User: My target is a J domain-containing protein from Aphanomyces astaci, possibly just one domain of it, and I have a 75-residue minibinder.

Target: MSSTLEQIRVHFGHTDLYKILHVKQSATESELKTAYRKQALKHNLDNADATEKFQLLCTIHAVLSNADSRALYNETGEIDADTSADTKSFNDW

Starting binder: SPSKPLGRFMLQILMLFEDQEELSPEELARKAADFAIRVARVQNPHLSEEELERLRRRLVEKFREAIEERRRRRQ

This is the structural model for those sequences.
């Protein structure tokens, strides 16, 4: 299990990415975007748990919005390391 | 040299607000930057308020450039 999947399990209690976003496994790109926005804006960003959940939601959306990474997740339950690449880096800042 | 495209994290933050198409690029950029600073403040508690304000200004510029480009590509 990837380090990112373990962090997802720690913060959400499981690794069902579709359940975390409250969408069906058949969700379209448009539905994934709407669900990501809704889930990400739910949390007050005033503590470490909330900010970790936000960063994991960014990764979850990125995985499911890319056809290759989504297929890998659907087939194996694993997340590709490149897609789970650092959302915490100040290099983007 | 040319501006770097937004990384995944910044793009994901921009995506939260981008559906507000009636707002100017400057207004959207400020919203996205303010959100990013809330995350930065929590995850980097040793940054001074001066450092956070400098970061916020940089982020506004980066987000505004990205919003302007994305709106051009949609036309």
């Amino acid at each position: 299990m990837s380090s990112t999947l373990e962090q997802i399990r720690v913060h959400f209690g499981h690794t069902d990415l579709y359940k975390i976003l409250h969408v069906k496994q058949s969700a379209t790109e448009s539905e994934l975007k709407t669900a990501y926005r809704k889930q990400a804006l739910k949390h007050n960003l005033d503590n470490a748990d909330a900010t970790e959940k936000f960063q994991l939601l960014c990764t979850i959306h990125a995985v499911l919005s890319n056809a290759d990474s989504r297929a890998l997740y659907n087939e194996t339950g694993e997340i590709d390391a490149d897609t789970s690449a650092d959302t915490k880096s100040f290099n983007d800042w | 040299s040319p501006s770097k495209p937004l990384g995944r994290f910044m793009l994901q933050i921009l995506m939260l607000f981008e559906d507000q198409e009636e707002l100017s690029p400057e207004e959207l950029a400020r919203k996205a930057a303010d959100f990013a600073i809330r995350v930065a403040r929590v995850q980097n508690p040793h940054l001074s308020e001066e450092e956070l304000e400098r970061l916020r200004r940089r982020l506004v510029e980066k987000f505004r450039e990205a919003i302007e480009e994305r709106r051009r590509r949609r036309q």

Where does the binder sit?

Model: It covers a helical face of the target that includes Y36, R37, F54, C58 and H61, along with the loop around L45 and the tail ending at W93. Every structure here is computed, and any gain, loss or lack of change in binding is an estimate rather than a measurement.

User: Each step mutates the binder and is compared with the reference, the best design so far. What do R8E and L23E do together?

Model: R8, in the binder's first helix, lies against target T83 and T87 and hydrogen-bonds to the T83 backbone. L23 is a loop residue with no lasting target contact. The pair is predicted to improve binding and becomes the reference. E8 rests on target A62 and A85, E23 stays clear, and binder D19 gains salt bridges to target K33 and R37. A more negative binder may suit that basic patch, though neither mutation can be credited alone.

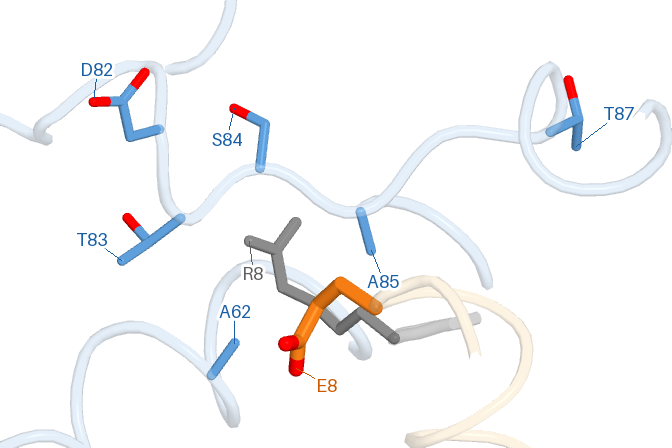
R8E near target A62, T83, A85 and T87, with the old side chain in gray, the new one in orange and target residues in blue. The close-ups each come from a single predicted structure, whose polar contacts are dashed; only those that persist from model to model count as bonds in the text.

User: What about F9Y with I13K?

Model: Both are in the first helix. F9 nestles among target F54, Q55, C58, A85, T87 and F90, while I13 touches F54. This variant is far less likely to bind, by the model. No reliable binding geometry emerges, possibly because a hydroxyl and a charge are costly to bury on a largely nonpolar surface.

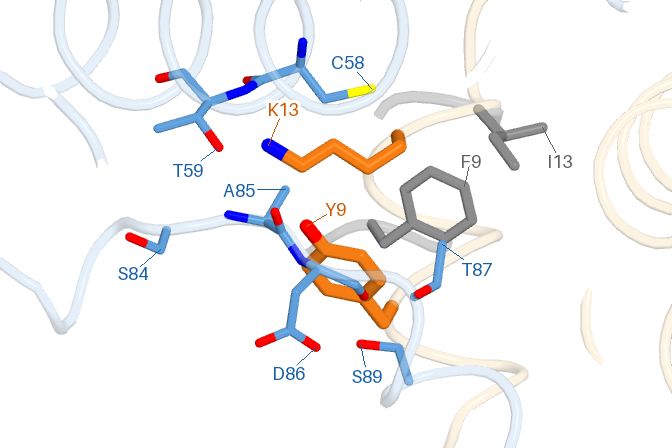
F9Y and I13K overlaid on the reference pose, near target C58, A85 and T87.

User: And F9Y alone?

Model: This adds just a hydroxyl to the ring lying between the target's F54 helix and its tail. Predicted binding is weaker. The binder shifts, and Y9 keeps target F54, Q55 and C58 but loses A85, T87 and F90. The hydroxyl seems to fit poorly, and the milder loss suggests that I13K added to the previous drop.

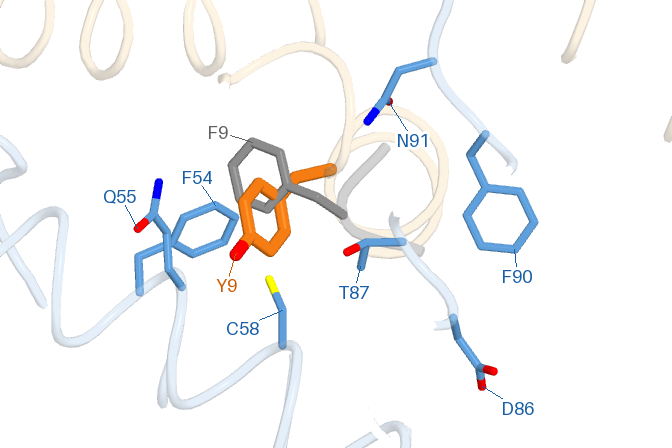
F9Y with target F54, Q55, C58, T87 and F90.

User: How does G7D with F9A fare?

Model: G7, in the first helix, has no regular partner, whereas F9 spans the target's helix and tail. The combination underperforms in silico. D7 hydrogen-bonds to target S89, and A9 retains A85, T87 and F90 but cannot reach F54, Q55 or C58. Lost nonpolar bulk is a plausible cause, although the aspartate may contribute.

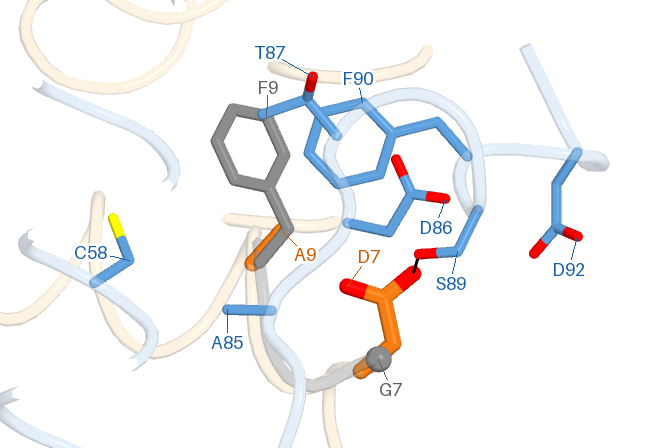
G7D and F9A with target A85, T87, S89 and F90.

User: What happens with E18M?

Model: E18 sits in the loop after the first helix, with no persistent target contact. The mutant is expected to be a weaker binder. M18 only grazes target R37, so it probably gives up a useful negative charge near K33 and R37 for very little packing.

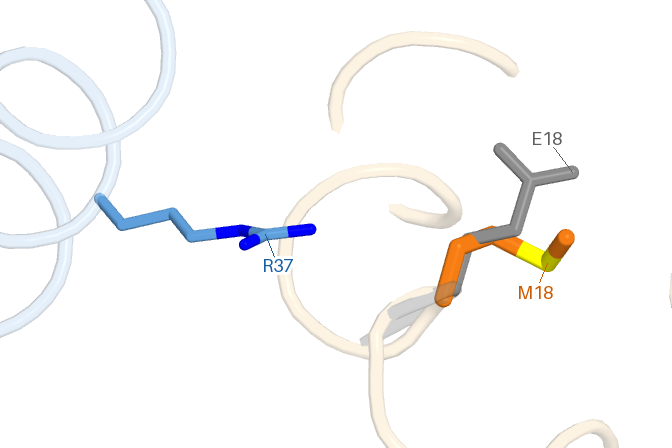
E18M beside target R37.

User: What does F9L do?

Model: It replaces the ring touching target F54, Q55, C58 and the tail with a smaller nonpolar group. Predicted binding is essentially unchanged, and the reference stays. L9 contacts only target T87 and F90, while binder E8 picks up D86 and T87, and binder M10 reaches D92. An aromatic ring appears unnecessary here, perhaps because neighboring contacts compensate.

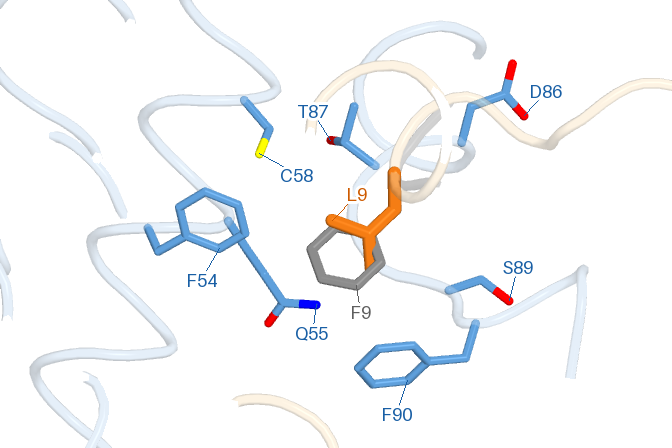
F9L with target F54, C58, T87 and F90.

User: How about Q12E?

Model: Q12, in the first helix, fits against target Y36, C58 and H61, hydrogen-bonding to H61 and, through its backbone, to Y36. The mutation is predicted to impair binding. E12 keeps all those contacts, although binder E8 loses target A62 and A85, and binder R58 loses W93. The local contacts do not explain the result, but partly burying a charge may cost more than burying an amide.

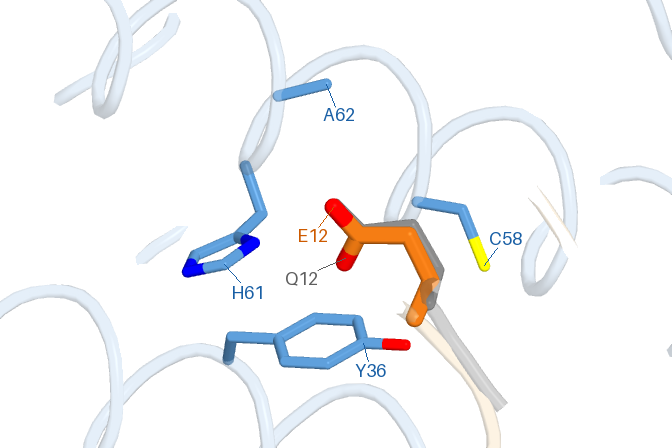
Q12E with target Y36, C58 and H61.

User: What comes of E18Q with K62Q?

Model: E18 has no stable partner, and K62, in the binder's third helix, leans on target W93. By the model, this pair is less likely to bind. Neither glutamine holds a target contact, and binder R70 comes close to the like-charged target K33. Losing either the W93 contact or the charge at position 18 could be responsible.

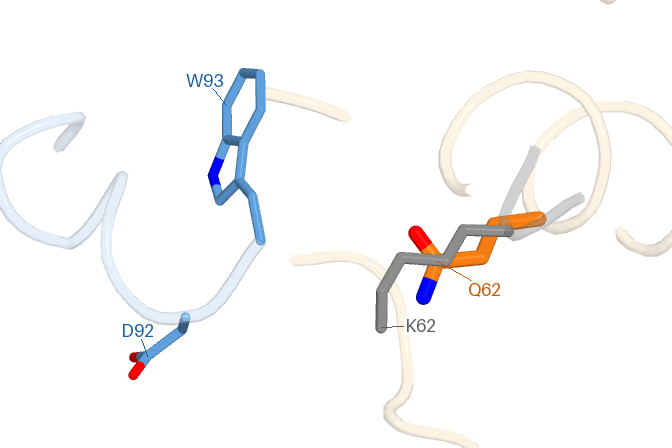
K62Q near target D92 and W93.

User: And I13W?

Model: I13 presses against target F54 from the first helix. With tryptophan there, predicted binding is much weaker. The model cannot place the binder with confidence, so the new contacts are unknown. The indole is probably too large for a space that accommodates isoleucine.

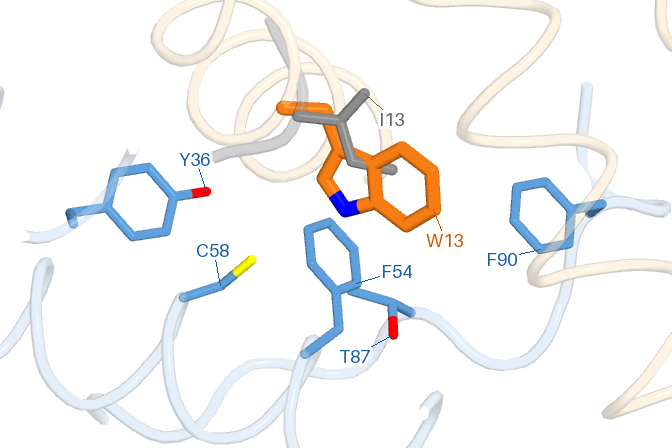
I13W with target Y36, F54 and C58.

User: What about E8K with L59Q?

Model: E8 rests on target A62 and A85, and L59, in the third helix, on target W93. The variant underperforms in silico. K8 forms a salt bridge with target D86, and Q59 still touches W93, though binder K62 no longer does. The new bridge does not ensure a gain. Reversing the charge or putting a polar group beside the tryptophan may outweigh it.

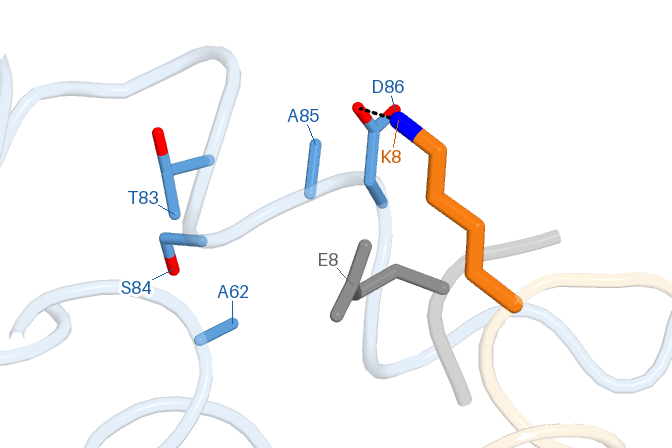
E8K with target A62, A85 and D86.

User: How does R38L compare?

Model: R38, in the binder's second helix, lies against target L45. The mutant is about as likely to bind as the reference, by the model, and is not carried forward. L38 merely brushes L45, suggesting that this position depends little on charge and gains little from leucine.

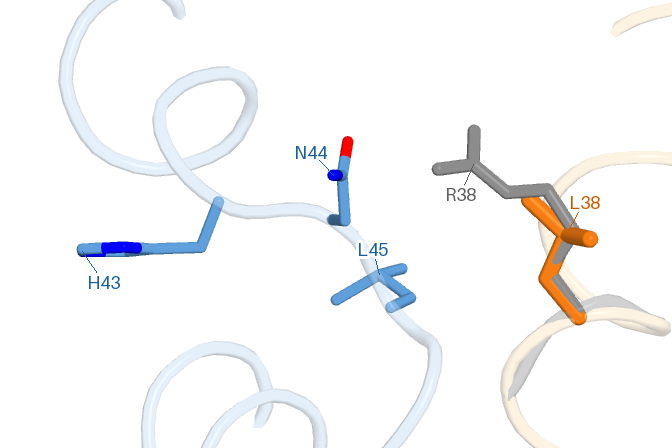
R38L beside target N44 and L45.

User: What does L16E do?

Model: L16, toward the end of the first helix, is tucked against target Y36, R37 and F54. Glutamate is predicted to impair binding severely. No dependable pose is found. Despite the nearby arginine, the likely problem is a carboxylate forced against two aromatic rings.

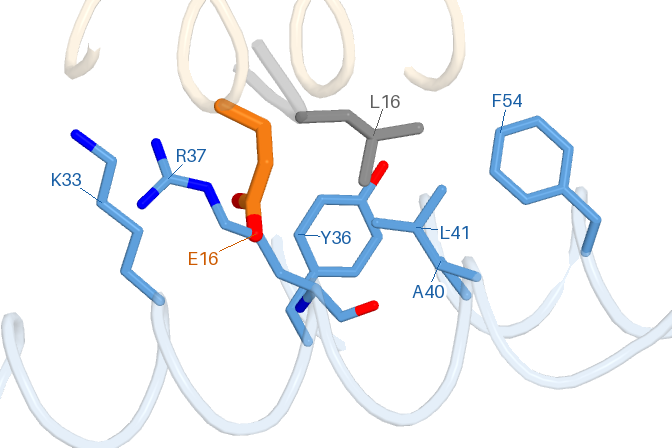
L16E overlaid on the reference pose, with target Y36, R37, L41 and F54.

User: And Q12N with L55W?

Model: Q12 contacts target Y36, C58 and H61, while L55, in the third helix, touches target W93. Together they give what is expected to be a weaker binder. N12 keeps C58 and the backbone bond to Y36, but loses H61 and the packing against Y36. W55 meets target F90 instead of W93. Asparagine may be too short, though the bulky tryptophan could share the blame.

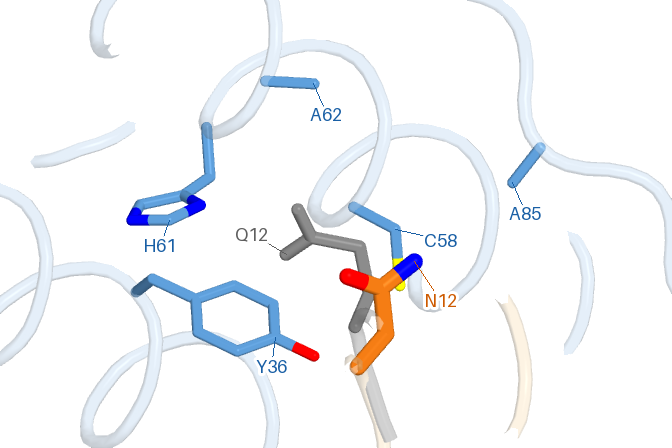
Q12N with target Y36, C58 and H61.

User: What happens with L16A and A40I?

Model: L16 sits against target Y36, R37 and F54, and the binder's A40, in its second helix, touches target F90. This variant falls far below the reference in silico. The binder moves, A16 touches only target L41, and I40 has no lasting contact. A cavity at position 16 would fit with the L16E result, but crowding by I40 is also possible.

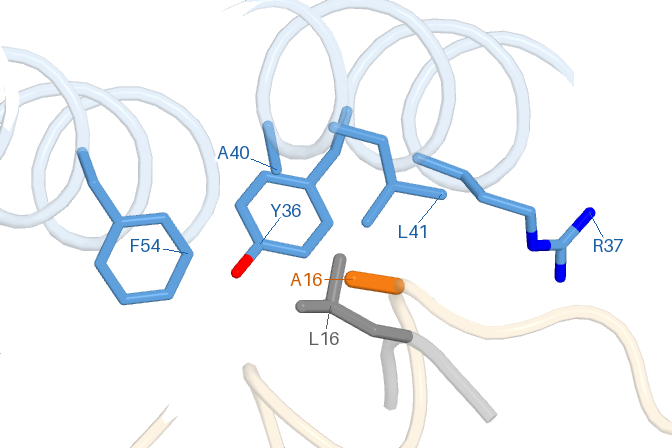
L16A with target Y36, R37, L41 and F54.

User: How does G7L fare?

Model: G7 lies early in the first helix and makes no consistent target contact. The mutant outperforms the reference in silico and replaces it. L7 has no regular partner either, but binder P2 now touches target W93, S3 hydrogen-bonds to S89, and P5 forms a backbone hydrogen bond with D86. Meanwhile, binder F9 loses target C58 and F90, and M10 loses W93. Leucine favors helices more than glycine does, so it may steady the binder's N-terminus against the target's tail.

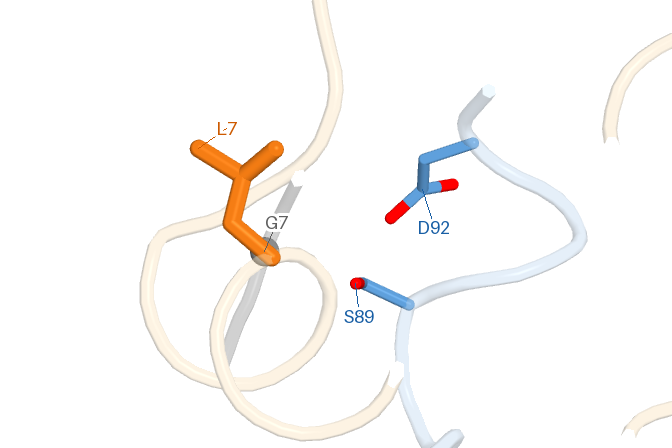
G7L near target S89 and D92.

User: What about V42K?

Model: V42, in the second helix, fits against target D46, N47 and T51. Against the reference carrying G7L, predicted binding is weaker. K42 still touches D46 and T51 and hydrogen-bonds to the D46 backbone, but loses N47. Binder F9 also loses target Q55, as does the hydrogen bond from binder Q43. A compact side chain probably suits this spot better than a long, charged one.

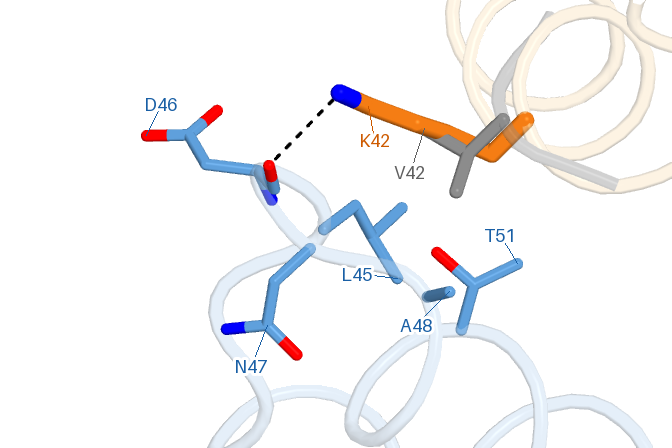
V42K with target D46, N47 and T51.

User: And L11G with V42K?

Model: L11, in the first helix, has no steady partner, while V42 meets target D46, N47 and T51. The pair is less likely to bind, by the model. G11 makes no lasting contact, K42 retains only T51, and binder D19 loses its salt bridge to target K33. V42K alone could account for the decline, though glycine may also loosen the helix.

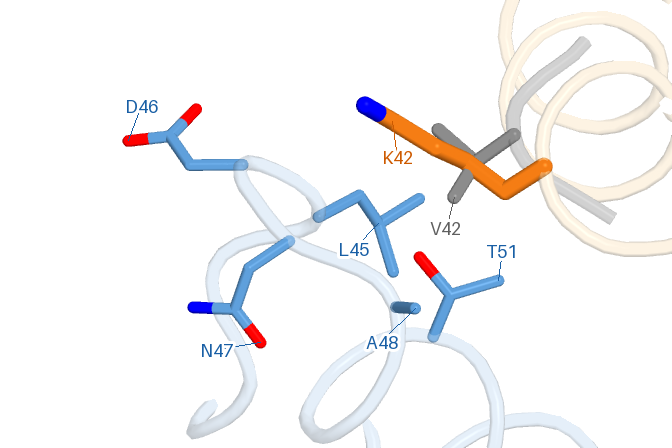
V42K with target L45, D46, N47 and T51.

User: Which design is best overall?

Model: The one carrying G7L, R8E and L23E. It has a confidently modelled interface and is expected to be a much stronger binder than the start.

Final binder: SPSKPLLEFMLQILMLFEDQEEESPEELARKAADFAIRVARVQNPHLSEEELERLRRRLVEKFREAIEERRRRRQ

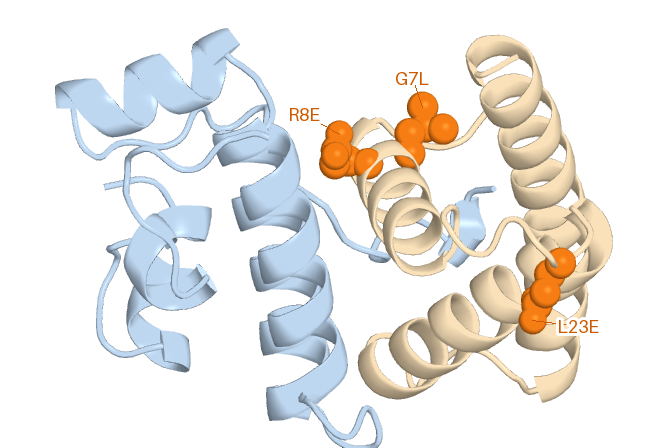
The final complex, with the target in pale blue, the binder in pale orange and side chains that differ from the start as orange spheres.

User: So what does this target want from a binder?

Model: The predictions favor a first helix that presents well-fitted nonpolar side chains to the surface around target F54: phenylalanine or leucine at binder position 9, isoleucine at 13 and leucine at 16. Beside them, they prefer a neutral glutamine at 12, reaching target Y36 and H61.

Around that core, they favor acidic residues at binder positions 18 and 19 facing target K33 and R37, a compact valine at 42, and leucine over glycine at 7. Glutamate at 8 and 23 helps as a pair. Contacts from the third helix to target F90 and W93 look worth keeping, though they are never varied alone, while position 38 accepts arginine or leucine.

The predictions disfavor charge at 12, 16 or 42, and probably 13, as well as tyrosine at 9 and tryptophan at 13. They also caution against trading close packing for a new hydrogen bond or salt bridge.